Interviewer: What surface does the binder cover on this target, a CSD domain-containing protein from Nocardia?

The target sequence is: MKTGIVAWYDVKLGYGFIARGAGEKDLFVHFSGLADRDARIPVAGDAVVFDIEVGLRGPKAVNARILAGPGGEPQPAAVPERR

The starting design, a 94-residue minibinder, is: SEEEKLKRILKEMEKLLKEVLRILKRQLRERPGSKRIRRQIRILKRKMREFRNYVKNGEYGDAFMSFFPALGALAQNGMDFSDDIVERAQSFLQ

Predicted starting complex, target first:
């Protein structure tokens, strides 16, 4: 599992890019790579967790899930109980 | 082959980028004072140069991946794409 911040996401195009750590290229994410498409659409500044799938056409994010919105607001989706 | 399919996709991607450039140039002729359209053309030309450089260097995966931020940058700068252009762009992802 990797983490990053949504750089931008365009609803009409159905894709966007995730900014990662220093020196790393932004990572492509398509709508089909969102883990919970019933949650809200990603926006710039969202913190996300994801896996990376690498193919002949380059890397992409898969199973991407919003952790928090801009300013650190937690995603209200279910958080696993620790106990 | 997968290589032949990728090369065909890259040719179709360049055709689509050229079509978008023609659309923007027509819009600029209709509104010559538009700073937004001038910015969109400048952005697209820069992205097209990056795409072509990847192809020239044989970096076909990078060329493929460079297409999506090209359209994304235009959308983020106010371009509204027709359904036909969106469908063609999506078709490259199969």
């Amino acid at each position: 599992m990797k983490t990053g911040i949504v750089a931008w996401y365009d609803v009409k195009l159905g894709y966007g890019f995730i900014a990662r750590g220093a020196g790393e290229k932004d990572l492509f994410v398509h709508f089909s790579g969102l883990a919970d498409r019933d949650a809200r659409i990603p926006v710039a500044g969202d913190a996300v967790v994801f896996d990376i799938e690498v193919g002949l056409r380059g890397p992409k994010a898969v199973n991407a899930r919003i952790l928090a919105g801009p300013g650190g607001e937690p995603q209200p989706a279910a958080v696993p109980e620790r106990r | 082959s997968e290589e032949e399919k990728l090369k065909r996709i890259l040719k179709e991607m360049e055709k689509l980028l050229k079509e978008v450039l023609r659309i923007l140039k027509r819009q600029l002729r209709e509104r010559p004072g538009s700073k937004r359209i001038r910015r969109q053309i400048r952005i697209l030309k820069r992205k097209m140069r990056e795409f072509r450089n990847y192809v020239k260097n044989g970096e076909y995966g990078d060329a493929f991946m460079s297409f999506f931020p090209a359209l994304g940058a235009l959308a983020q700068n106010g371009m509204d794409f027709s359904d036909d252009i969106v469908e063609r762009a999506q078709s490259f992802l199969q």

Designer: It covers strands carrying the target's aromatic W8, Y15, F17, F28 and H30, along with loops bearing K12, L13, K25, L56 and R57. The binder meets them mainly through its third and fourth helices. All structures and outcomes here are model predictions, with no experimental test behind them.

Interviewer: Each step starts from the current lead, initially that design. What about K5→E, D62→E and Q76→N in the binder?

Designer: K5 sits near the target's like-charged R57, D62 forms a salt bridge with K25, and Q76 rests against W8. The combination is a predicted loss. E5 only grazes R57, E62 loses the bridge, and the shorter N76 hardly reaches W8. Those losses may outweigh any relief from charge repulsion.

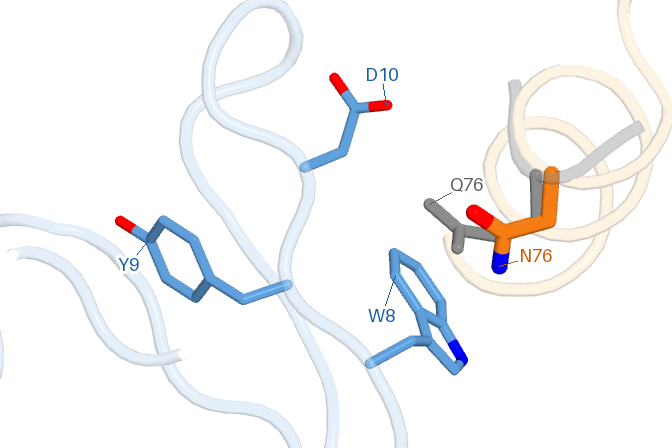
Q76→N beside the target's W8, Y9 and D10, with the old side chain gray, the new one orange and target residues blue. Throughout, dashed lines are the polar contacts of just the one model drawn; some don't hold up in repeat predictions, and the text doesn't count them.

Interviewer: And R36→Q, in the second helix?

Designer: R36 has no lasting contact with the target. The swap is predicted to be tolerated, with about the same result, and is not kept. Q36 makes no contact either, which probably explains the indifference.

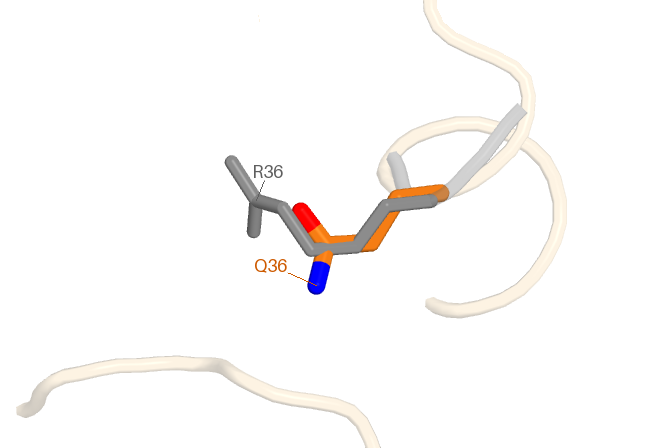
R36→Q, with no target residue close enough to draw.

Interviewer: What happens with F68→L, in the third helix?

Designer: F68 lies against the target's Y15, F17 and F28, with a backbone hydrogen bond to Y15. Leucine scores about level in the model, so the lead stays. It preserves those contacts, while the binder's L93 gains Y15 and its F81 loses L13. A nonaromatic hydrophobic side chain apparently serves here too.

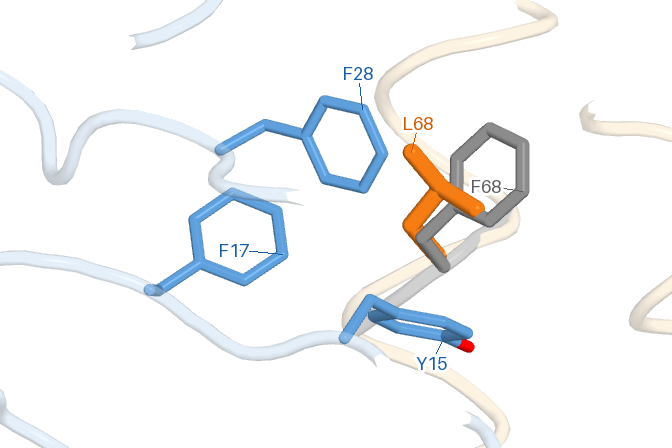
F68→L with the target's Y15, F17 and F28.

Interviewer: How about I9→M, M65→P and Q90→N?

Designer: I9 skims the target's R57, M65 nestles against F28, R57 and G58, and Q90 hydrogen-bonds to the L13 backbone. Together the swaps are predicted to be severely damaging. M9 leans on R57, N90 adds a hydrogen bond to H30, and the binder's G61 bonds to the L56 backbone, but P65 merely brushes F17 and R57. Proline removes methionine's packing and can distort a helix, making it a plausible, though unisolated, cause.

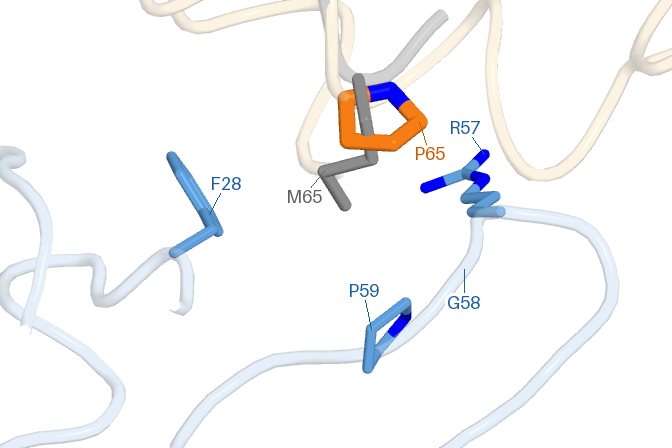
M65→P with the target's F28, R57, G58 and P59.

Interviewer: Next come I9→V, F64→V and L93→E.

Designer: I9 is marginal to the target's R57, F64 presses against it, and L93 covers F28 and H30. The predicted loss is large. Both valines keep their predecessors' contacts. E93 touches Y15 and hydrogen-bonds to H30 but leaves F28. A charge may suit this aromatic patch poorly, although the valines could also contribute.

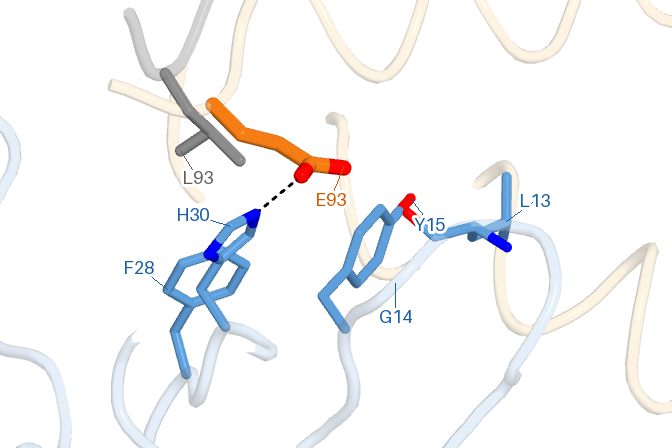
L93→E with the target's L13, Y15, F28 and H30.

Interviewer: What of I9→V with F68→Q and D80→S?

Designer: Besides I9 at the edge and F68 on the aromatic patch, this changes D80, a loop residue salt-bridged to the target's K12. By the model, this design is far less likely to bind. S80 loses the bridge, and V9 still just skims R57. Q68 shows the same contacts that leucine does, but its polar amide may be costly to bury. The effects cannot be separated.

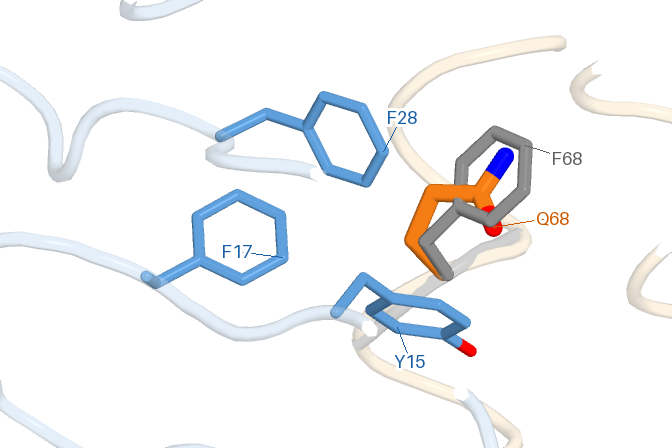
F68→Q with the target's Y15, F17 and F28.

Interviewer: Take L6→E, G72→I and Q76→K.

Designer: L6 grazes the target's R57, G72 lightly touches W8, L13 and Y15, and Q76 lies on W8. The set is predicted to impair binding. E6 loses contact, K76 stays on W8, and I72 presses against W8, Y15 and F17, while the binder's M65 leaves G58. Perhaps isoleucine crowds a close approach that glycine allows.

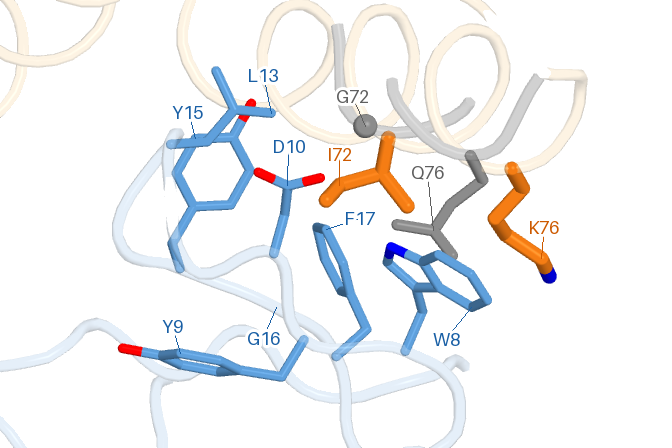
G72→I and Q76→K with the target's W8, D10, L13, Y15 and F17.

Interviewer: And A75→L alone?

Designer: A75, in the third helix, just reaches the target's D10 and L13. Leucine scores below the current lead in the prediction. It sits more firmly against both, but the binder's F81 loses L13 and its F92 loses a backbone hydrogen bond to R57. Extra bulk seems to disturb the fit elsewhere.

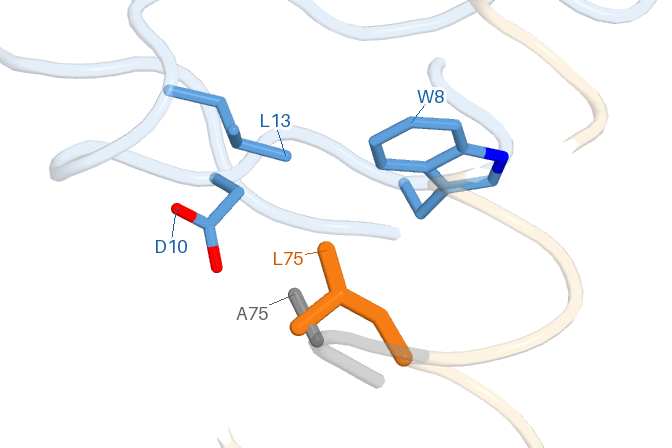
A75→L with the target's W8, D10 and L13.

Interviewer: What comes of R36→Q, G61→A and F81→I?

Designer: R36 is off the interface, G61 brushes the target's L56 and R57, and F81 contacts L13 and makes a backbone hydrogen bond to K12. This is a predicted gain, and all three swaps enter the current lead. A61 now rests on R57, which the binder's M65 leaves. I81 keeps the hydrogen bond but gives up L13, and Q36 remains out of contact. Alanine may add a snug methyl group and steady the helix. Since R36→Q alone changes little, the other swaps are likelier contributors, but neither is isolated.

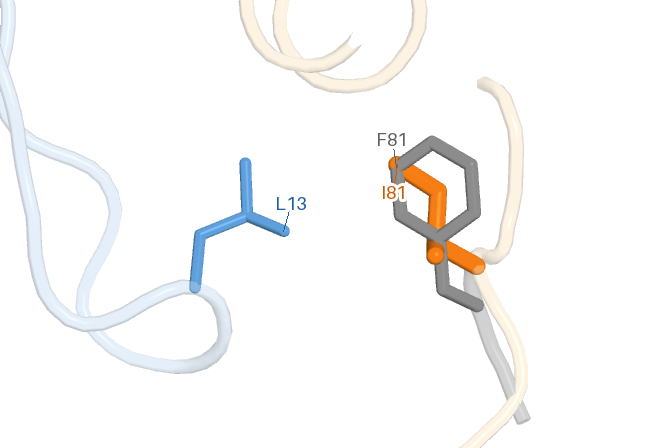
F81→I with the target's L13.

Interviewer: From that lead, what about I9→W, S82→W and L93→N?

Designer: I9 and the loop residue S82 only skim the target's R57 and K12, respectively, while L93 covers F28 and H30. The swaps are predicted to be very damaging. The model finds no reliable bound arrangement, so contacts cannot explain the result. Bulky tryptophans and the loss of a hydrophobic leucine are all possible causes.

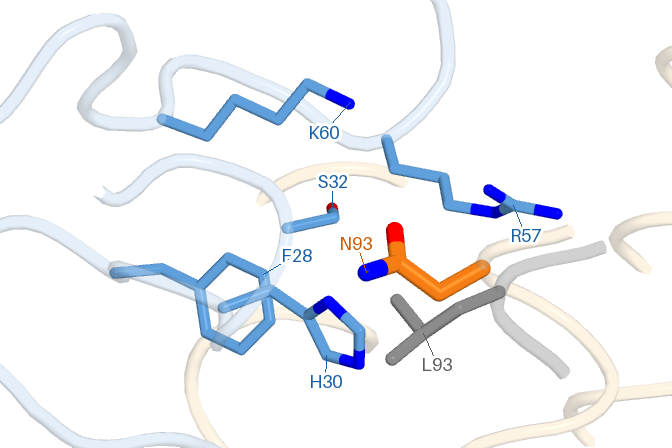
L93→N with the target's F28, H30, R57 and K60.

Interviewer: Then A61→D, I81→F and Q90→D?

Designer: A61 lies on the target's R57, I81 bonds through its backbone to K12, and Q90 now hydrogen-bonds to H30 as well as the L13 backbone. The model puts this variant below the lead. F81 regains L13, but D61 only brushes the R57 loop. D90 keeps H30 and forms a salt bridge with the target's R83, yet loses L13. The new charge pair may not repay the lost packing and backbone bond.

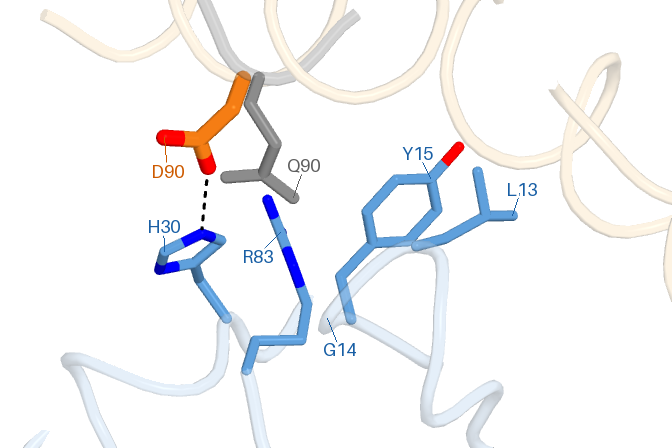
Q90→D with the target's L13, Y15, H30 and R83.

Interviewer: How do E2→G, F64→G and D83→S fare?

Designer: E2 grazes the target's L56 and R57, F64 lies against R57, and the binder's D83 is salt-bridged to K12. Binding is predicted to suffer. Neither glycine holds a contact, S83 scarcely reaches K12, and the binder's Q94 loses its backbone bond to R57. Lost contacts and more flexible helices could both matter.

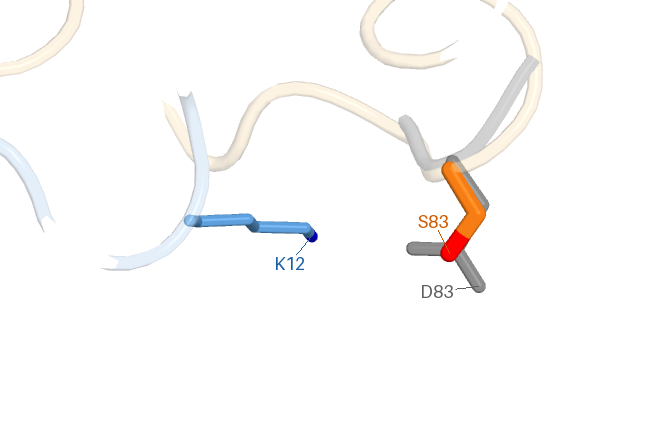
D83→S with the target's K12.

Interviewer: Consider I9→V, F64→E and A75→V.

Designer: I9 and F64 face the target's R57, lightly and firmly in turn, and A75 skims D10 and L13. A large predicted loss follows. V9 loses contact, V75 presses on D10 and L13, and E64 both lies against R57 and forms a salt bridge with it. The binder's A61 and M65, however, slip off R57 and G58, respectively. Matching the charge apparently cannot make up for an altered fit.

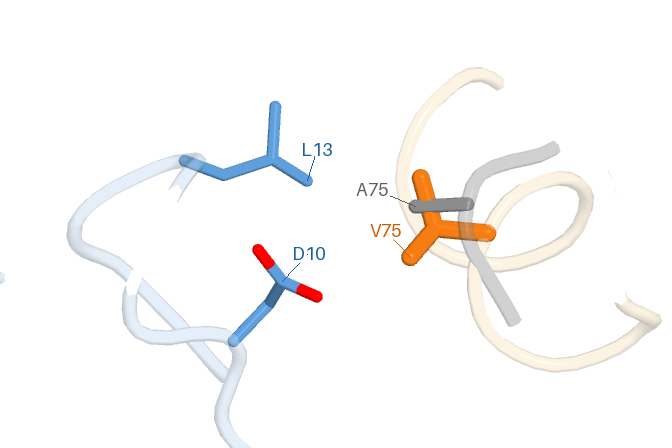
A75→V with the target's D10 and L13.

Interviewer: What does E2→W do by itself?

Designer: E2, at the start of the first helix, has only glancing contact with the target's L56 and R57. Tryptophan makes the design less likely to bind, by the model. It settles on L56, but the binder's D62 loses its salt bridge to K25. The added hydrophobic contact may not be worth that trade.

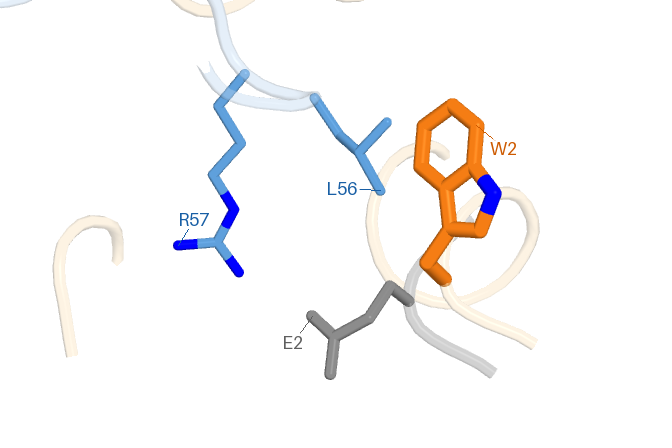
E2→W with the target's L56 and R57.

Interviewer: And P69→Q?

Designer: P69 sits within the third helix, against the target's F17. The swap is predicted to be advantageous and joins the current lead. Q69 still rests on F17, and the binder's L71 loses L13, so the contacts offer no clear explanation. Glutamine restores a backbone NH that proline lacks, which may ease strain in the helix.

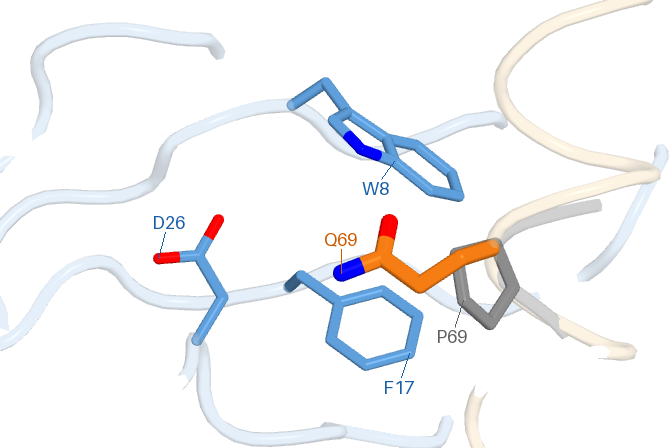
P69→Q with the target's W8, F17 and D26.

Interviewer: What about E3→H?

Designer: E3, in the first helix, just brushes the target's L56. The change is predicted to be neutral and is not carried forward. H3 lies more fully against L56, but this peripheral contact seems to add little.

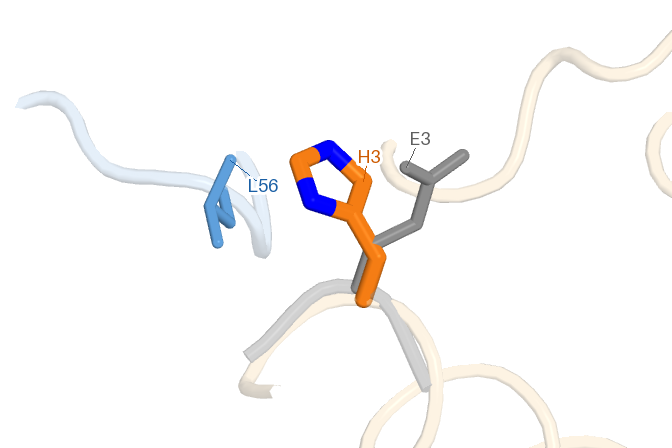
E3→H with the target's L56.

Interviewer: And F64→Q?

Designer: F64 holds its ring against the target's R57. Glutamine is predicted to impair binding. Q64 still touches R57, and the binder's M65 gains F17 and L71 regains L13, but M65 loses G58 and Q90 loses its bond to H30. An aromatic face can attract arginine's flat, charged group, which an amide may not match.

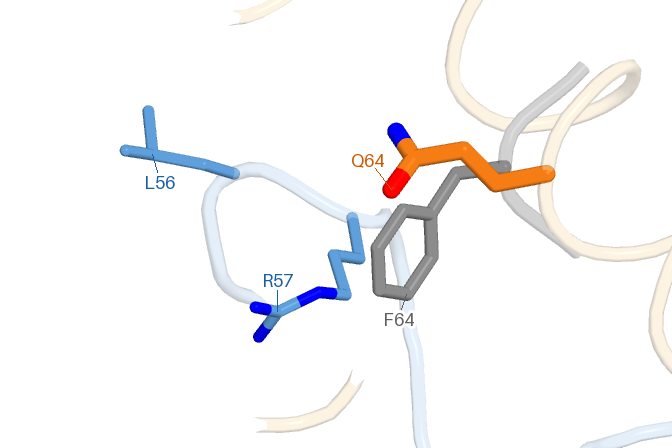
F64→Q with the target's L56 and R57.

Interviewer: Which design comes out best overall?

Designer: The one carrying R36→Q, G61→A, P69→Q and F81→I. Its predicted standing is far above the start, and the model is confident in its interface.

Its sequence is: SEEEKLKRILKEMEKLLKEVLRILKRQLRERPGSKQIRRQIRILKRKMREFRNYVKNGEYADAFMSFFQALGALAQNGMDISDDIVERAQSFLQ

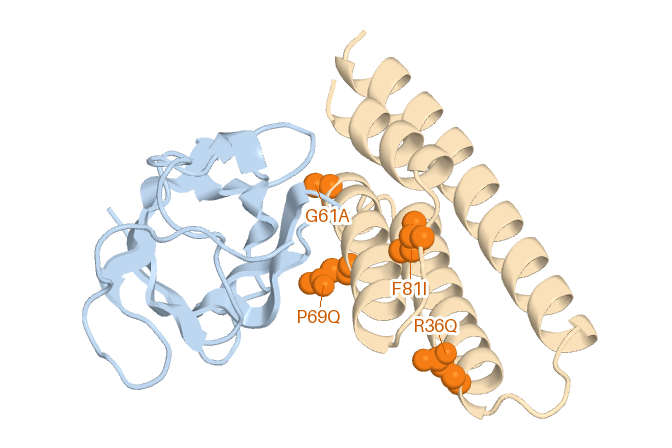
The final complex, with the target pale blue, the binder pale orange and side chains that differ from the start as orange spheres.

Interviewer: So what does this target want from a binder?

Designer: The predictions favor hydrophobic cover for the target's Y15, F17, F28 and H30, supplied by the binder's M65, L93 and either phenylalanine or leucine at 68. They favor glutamine over proline at 69, against F17. The target's R57 appears best served by an aromatic F64, with a small A61 alongside and backbone bonds from F92 and Q94.

Around that core, the favored design pairs its acidic D62 with the target's K25, and D80 and D83 with K12. Its Q76 reaches W8, and Q90 bonds to L13 and H30. Much of this evidence comes from grouped swaps, so individual roles remain inferences.

The predictions argue against proline within the third helix and added bulk at 75, and less certainly against bulk at 72 or polar residues at 68 and 93. Every variant changing I9 also fares poorly, though always alongside other swaps. Above all, they discourage adding a contact at the expense of the surrounding fit.